User: The target is a carbamoyl-phosphate synthase L subunit-like protein from Pseudomonadota: MFEKIVIANRGAIACRILRTLRTLDVTGVAIYAEADRASRHVSEATVAHALGDGPASATYLDTAKTLEIARHEGVQAIHPGYGFLSENAAFGEACEAAGIAFIGPTPTQLRAFGLKHGTRHRRTTGRADARRHRPAR

The starting minibinder is: MSEEEEEEEEELDKELKRLIKEYRRWKKKLKSEGGSSSFYIQLLKIFLQISTVDYMKFMMEEQ

Folding the sequences together gives this model.
């Protein structure tokens, strides 16, 4: 069941998720860029993993690094919070392919509660990979 | 913080408490009766609802 979850975010949203996970008896795994190492979400987490130095594009948006941490910790799910990877369909698909549930707000929830940045359609692309890549027997 | 905002936050707190109780109830069932896909699906649904309420509370706090 859900016993351990990565929170792929920072700041106040990550802290809120961590507190809720504690109430649910679920271990929260924080990730953080070096600039955020002293942030509250890191100190409030049971486990924390450094993403290294750099801007969000090299840290909180690094999908491969986030998945590697999730696999290393043996988590059942990743909660992206809002912003960052929360609307990244490719990342959500990669989580599912790795057997890790992707827990994020739905587009409907984002629209209903006034998240303007989440309402624009830009994520649909060509998807030939999924159609051509089939498991061999 | 306005009285209206305090009342809305209080309602979200009540909903969150209700959802956490429900999550714990189903989690106990999973442990005691042996897991099935239906129990897992129920826990996932409740977890997503909790995440929605957390988002709503977060947005109210960011005002």
């Amino acid at each position: 069941m859900f016993e351990k979850i990565v929170i792929a975010n920072r700041g106040a949203i990550a802290c809120r998720i961590l507190r809720t996970l504690r109430t649910l008896d679920v271990t929260g795994v924080a990730i953080y860029a070096e600039a955020d190492r002293a942030s509250r979400h890191v100190s409030e987490a049971t486990v924390a993993h450094a993403l290294g130095d750099g801007p969000a594009s090299a840290t909180y948006l690094d999908t491969a690094k986030t998945l590697e941490i999730a696999r290393h910790e043996g988590v059942q799910a990743i909660h992206p919070g809002y912003g960052f990877l929360s609307e990244n369909a490719a990342f959500g698909e990669a989580c599912e392919a790795a057997g890790i549930a992707f827990i994020g707000p739905t587009p409907t929830q984002l629209r209903a509660f006034g998240l303007k940045h989440g309402t624009r359609h830009r994520r649909t692309t060509g998807r030939a990979d999924a159609r051509r890549h089939r498991p061999a027997r | 913080m306005s009285e209206e905002e305090e009342e809305e936050e209080e309602e979200l707190d009540k909903e969150l408490k209700r959802l956490i109780k429900e999550y714990r109830r189903w989690k106990k069932k999973l442990k005691s009766e042996g897991g099935s896909s239906s129990f897992y699906i129920q826990l996932l649904k409740i977890f997503l609802q909790i995440s929605t309420v957390d988002y709503m509370k977060f947005m109210m706090e960011e005002q």

Where do they meet?

Reply: Two binder helices cover a largely hydrophobic site. The first lies along target M1 and T23 to D25. The second runs from target F2 and I103, past H79 and Y82, to I13 and R16. All structures and outcomes here are computed, with nothing measured experimentally. Each candidate adds swaps to the template, the best design so far.

User: What happens with R24→N, S51→Q and K57→Q?

Reply: This candidate is predicted to bind far worse. In the template, binder R24 hydrogen-bonds to the target's T23 backbone and S51 to target H79, while K57 sits near the like-charged target R16. The candidate has no reliable pose, but disrupting those bonds may outweigh any relief from repulsion.

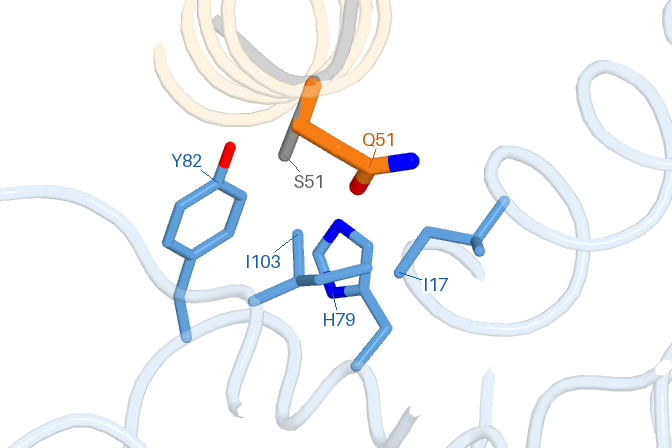
S51→Q is overlaid on the template's pose, with the old side chain gray, the new one orange, and target I17, H79, Y82 and I103 blue. Each close-up shows one of several predicted models, with close polar atoms joined by dashes; a bond that most other predictions lack is treated as absent in the text.

User: And F47→V, I50→A and M56→W?

Reply: They bring a large predicted loss. Binder F47 normally nestles among target F2, I5, L21, L24 and I103, with I50 against target L24 and M56 against target F113. The new placement is uncertain; shrinking two central side chains may leave that surface poorly covered.

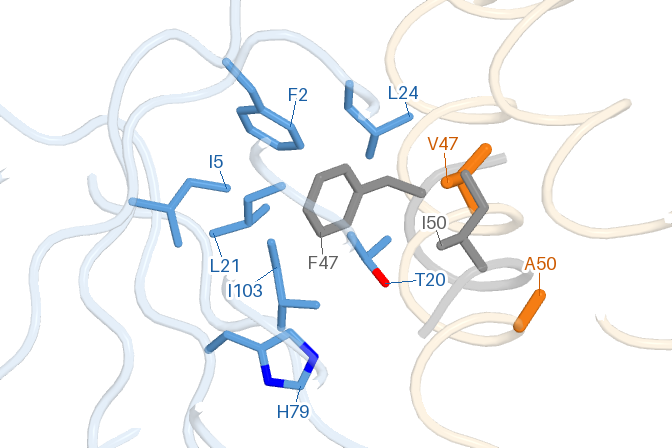
F47→V and I50→A are overlaid on the template's pose near target F2, L24 and I103.

User: What about K27→R, S32→K and L48→I?

Reply: This ranks higher and becomes the template. Binder R27 keeps lysine's hydrogen bonds to the target backbone at L24 and D25, and position 32 still has no lasting contact. I48 rests on target I103, which leucine only grazes. The binder shifts, bringing K31 onto target M1 and L43 onto target F2, so closer packing may explain the gain.

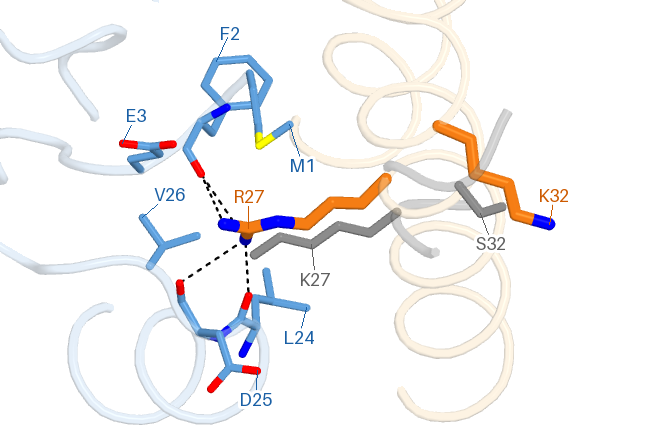
K27→R and S32→K appear with target M1, F2, L24 and D25.

User: How do I20→V, R27→V and L44→W fare?

Reply: They make a poorer predicted binder. V20 keeps isoleucine's partners, but V27 touches target M1 in place of arginine's hydrogen bonds, which its side chain cannot form. W44 loses target A101, and a shift takes binder Y40 and L43 off target F2. Any of these losses could matter.

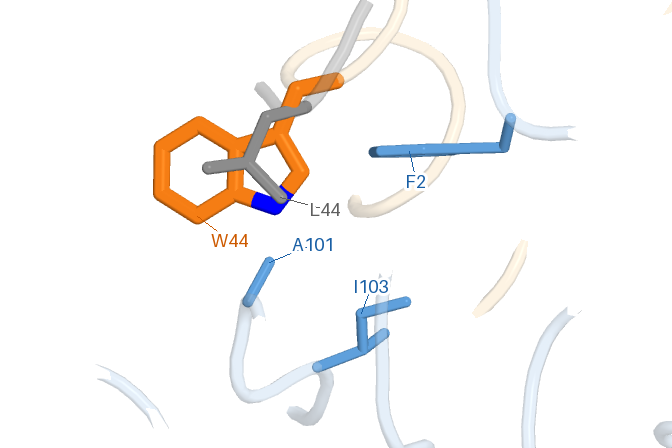
L44→W is shown beside target F2, A101 and I103.

User: What of Y23→P, Y55→G and F58→M?

Reply: The candidate ranks far lower, without a dependable pose. It removes aromatic rings from target L24, from Y82, P105 and L110, and from A12 and I13, respectively. Proline and glycine may also destabilize the binder's helices.

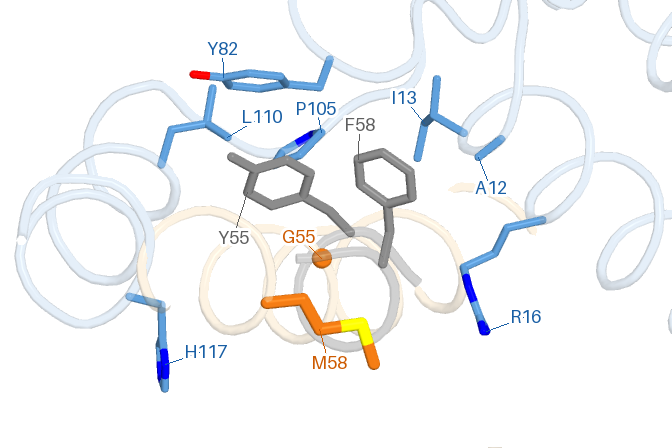
Y55→G and F58→M are overlaid on the template's pose near target A12, I13 and Y82.

User: And I20→V, R24→K and Y55→F?

Reply: Predicted binding is worse. V20 loses target T23, and K24 merely brushes it, without arginine's hydrogen bond. F55 keeps target Y82 but loses P105 and L110. These conservative swaps seem to thin the interface on both helices.

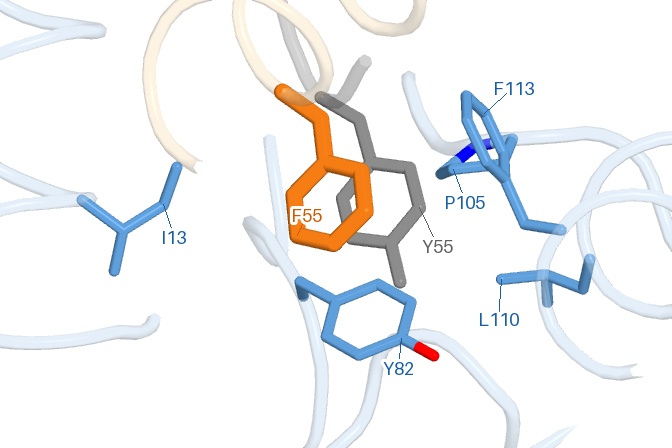
Y55→F appears with target Y82, P105 and L110.

User: What do Y40→R, I41→R and F47→L do?

Reply: They give a large predicted gain and are carried forward. R40 lies against target F2 as tyrosine does, and position 41 stays free of stable contacts. L47 keeps target F2 and I103 while giving up I5, L21 and L24. The contacts don't explain the gain, though leucine may fit more comfortably, and arginine may suit an exposed position 41.

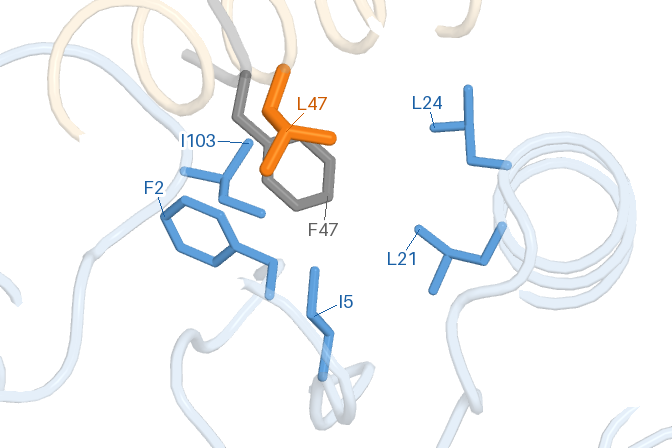
F47→L is shown among target F2, I5, L21, L24 and I103.

User: How about L47→M, D54→Y and K57→Y?

Reply: Together they are predicted to be very damaging. M47 adds target L24, and Y54 adds target I13 and I17, but Y57 hardly reaches lysine's partner, target R16. The binder moves, and its R27, R40 and I50 lose packing, perhaps because the added bulk displaces it.

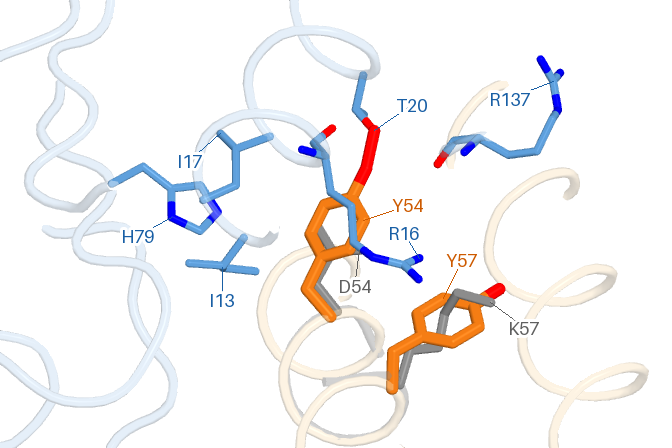
D54→Y and K57→Y appear near target I13, R16 and T20, with the template overlaid on the new pose.

User: And I20→V, L43→I and L47→F?

Reply: This is a much poorer predicted binder. Positions 20 and 43 keep their partners, and F47 regains target I5, L21 and L24, but the pose shifts and binder R40 leaves target F2. That fits a preference for leucine at 47 without isolating it.

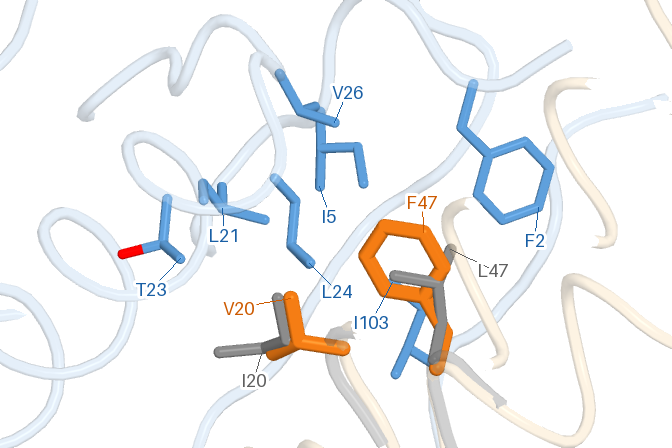
L47→F and I20→V are shown with target F2, I5, T23 and L24.

User: What comes of L30→Q, L47→N and E61→V?

Reply: A large loss is predicted, and the pose is unresolved. Polar amides replace the leucines covering target M1, F2 and I103, and valine cannot make glutamate's salt bridge to target R16. Both ends of the site probably lose suitable partners.

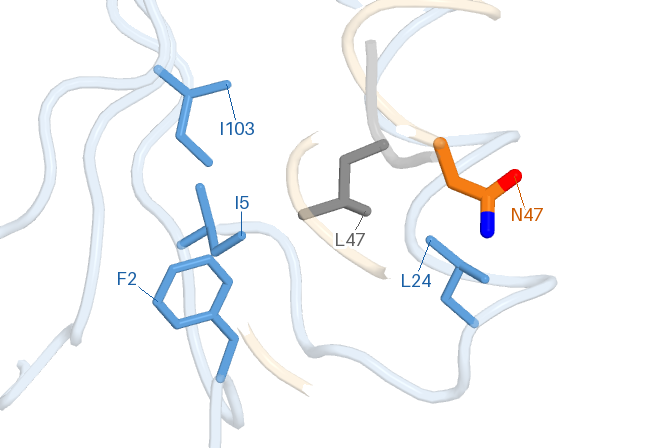
L47→N appears among target F2, I5, L24 and I103.

User: What about Y23→F, L43→V and Y55→R?

Reply: These are predicted to be tolerated, ranking about level, so the template stays. F23 adds target V26 to L24, and V43 retains target F2. R55 still lies against target Y82 and adds a backbone hydrogen bond. Target F2 loses binder L44 but gains R27 and L30, possibly an even trade.

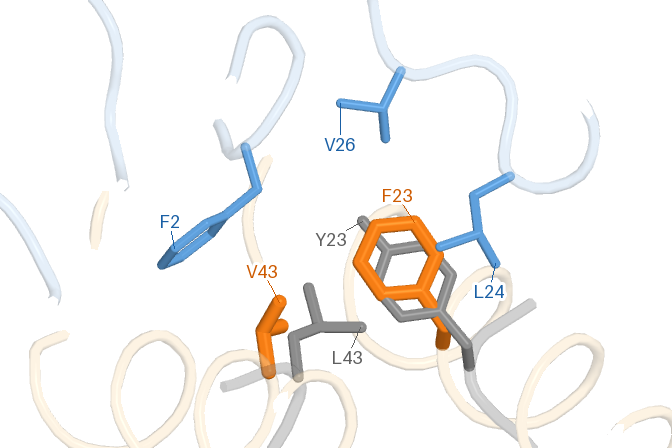
Y23→F and L43→V are shown beside target F2, L24 and V26.

User: And Y55→P, K57→Y and E61→L?

Reply: The candidate is predicted to bind far worse, with no trustworthy placement. Proline replaces the ring against target Y82 and may distort the second helix. Both K57 and E61, which meet target R16, are replaced too, removing the salt bridge.

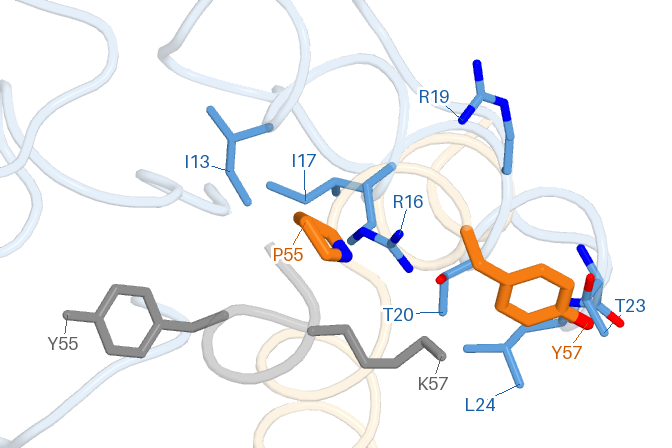
Y55→P and K57→Y are overlaid on the template's pose near target I13, R16 and T20.

User: How do R40→Y, L44→M and F58→P compare?

Reply: They rank far lower and leave the pose in doubt. The template's R40 and L44 meet target F2, while F58 covers target A12 and I13. Proline is a plausible culprit, removing that ring and straining the helix, though the other swaps may contribute.

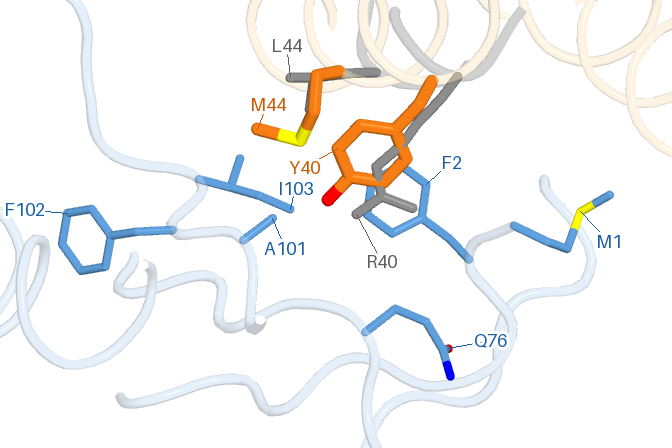
L44→M and R40→Y appear with target M1, F2 and A101.

User: What happens with L47→Y, I48→V and M59→K?

Reply: The result is a predicted loss. Y47 reaches more of the target, including H79, but V48 only skims target I103, and K59 loses methionine's contact with target Y82. The binder shifts, and its R27 and K31 leave target M1, suggesting that tyrosine's reach fails to offset losses elsewhere.

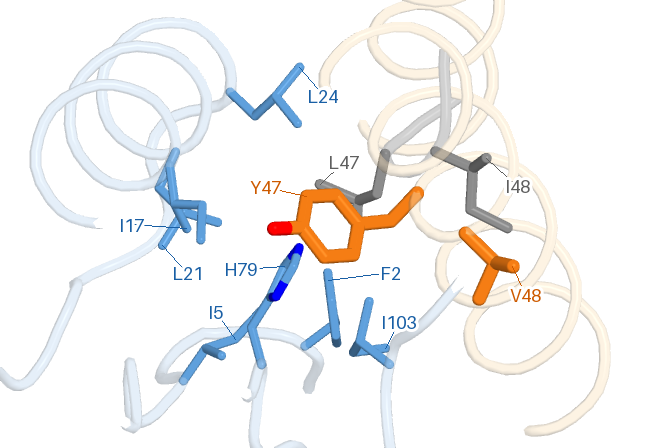
L47→Y and I48→V are shown among target F2, L24, H79 and I103.

User: And G34→P, Y55→I and E62→Q?

Reply: This is a better predicted binder and the new template. I55 touches target G81 as well as Y82, although binder L47 loses target I103. Positions 34 and 62 have no persistent contacts before or after. Isoleucine may fit the target loop better, or proline may stiffen the binder's own loop.

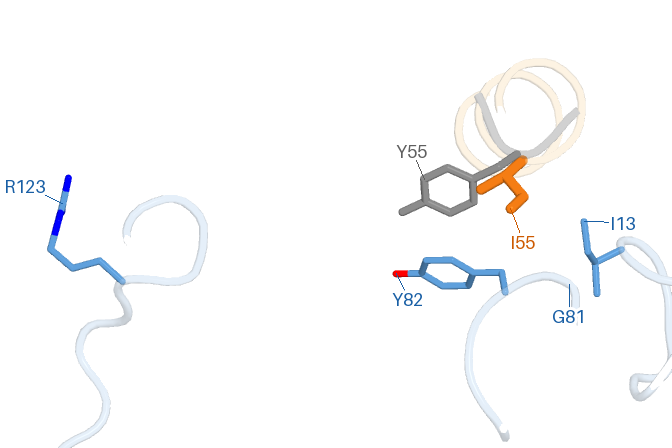
Y55→I appears beside target I13, G81 and Y82.

User: What do Q42→K, I48→K and I50→M do?

Reply: Predicted binding is about unchanged, so they are not kept. Position 42 stays off the interface, K48 retains target I103, and M50 retains target L24. Lysine's long carbon chain can apparently stand in for isoleucine.

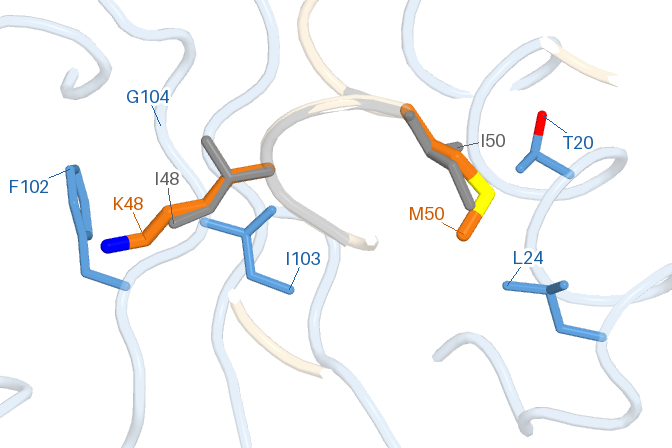
I48→K and I50→M appear near target L24 and I103, with the template overlaid on the new pose.

User: How about K31→N, L43→F and K57→R?

Reply: The candidate ranks lower. The positions keep their respective target partners, M1, F2 and R16, with like charges still adjacent at 57. Binder D54 gains a salt bridge to target R16 while R27 loses one to target D25, so the contacts offer no clear explanation.

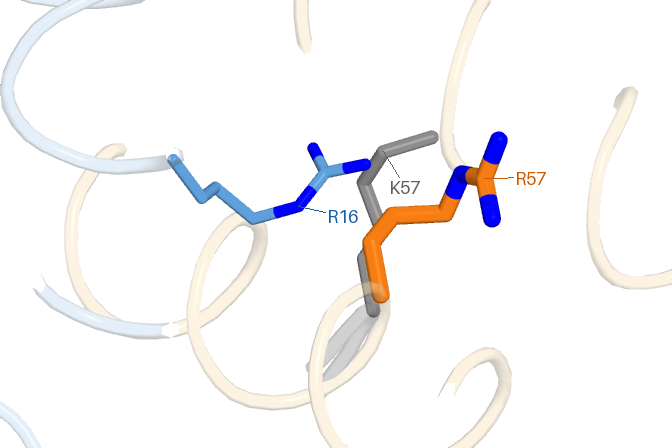
K57→R is shown next to target R16.

User: And R24→H, I50→W and M59→Y?

Reply: They are predicted to be highly damaging. H24 keeps the bond to target T23, W50 spreads beyond target L24 to I17, T20, L21 and H79, and Y59 adds target F113. However, the pose shifts and binder R27 loses its salt bridge. Tryptophan may be too bulky here.

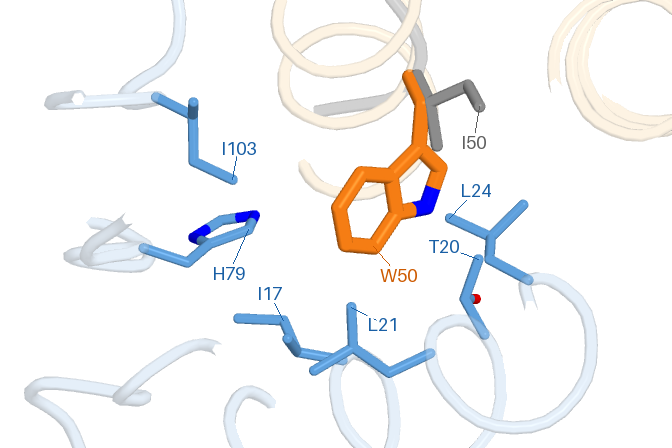
I50→W appears among target I17, T20, L24 and H79, with the template overlaid on the new pose.

User: What about L44→V, L47→Y and E61→K?

Reply: This is predicted to bind worse. V44 keeps leucine's partners and Y47 again reaches widely, but K61 loses the salt bridge to target R16, and binder I20 and R27 shed contacts. The charge reversal, the larger ring or both may be responsible.

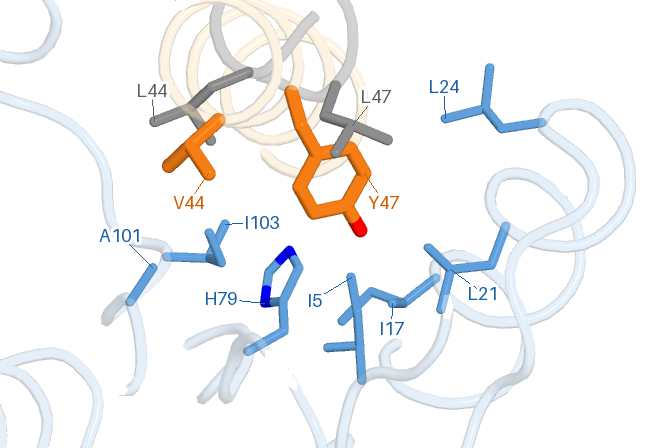
L47→Y and L44→V are shown with target L24, H79, A101 and I103.

User: Which design ranks highest overall?

Reply: The one carrying K27→R, S32→K, G34→P, Y40→R, I41→R, F47→L, L48→I, Y55→I and E62→Q, which is predicted to bind far better than the start, with a confidently modelled interface: MSEEEEEEEEELDKELKRLIKEYRRWRKKLKKEPGSSSFRRQLLKILIQISTVDIMKFMMEQQ

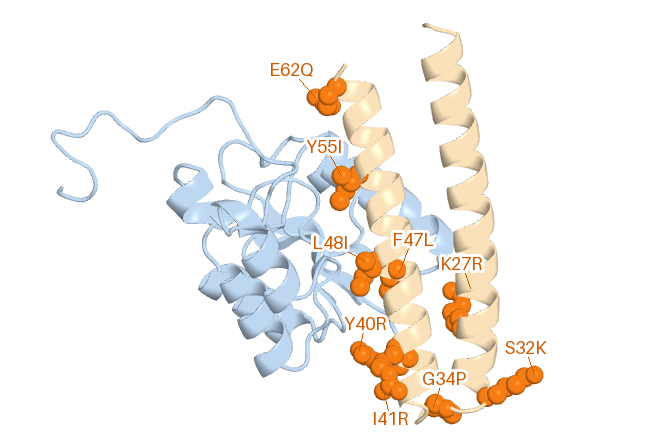
The final complex shows the target pale blue, the binder pale orange, and side chains that differ from the start as orange spheres.

User: What does this target want from a binder?

Reply: Because the swaps come in groups, preferences at single positions are inferences. The predictions favor medium-sized hydrophobic side chains in the middle: L43, L44 and L47 on target F2, I48 on target I103, I20 and I50 on target L24, and I55 on target G81 and Y82. There is some latitude, including lysine at 48, methionine at 50 and arginine at 55. Further along, the ring of F58 covers target A12 and I13.

Around that packing, they favor specific polar partners: R24 and R27 for the target backbone at T23 and L24 and the charge of D25, S51 for target H79, D54 for target T20, and an acidic E61 for target R16.

They disfavor proline or glycine within the helices, aromatic rings at 47, 50 or 54, small side chains at 47 or 50, and loss of those polar partners. Touching more of the target brings no predicted benefit in itself, especially when existing contacts are displaced.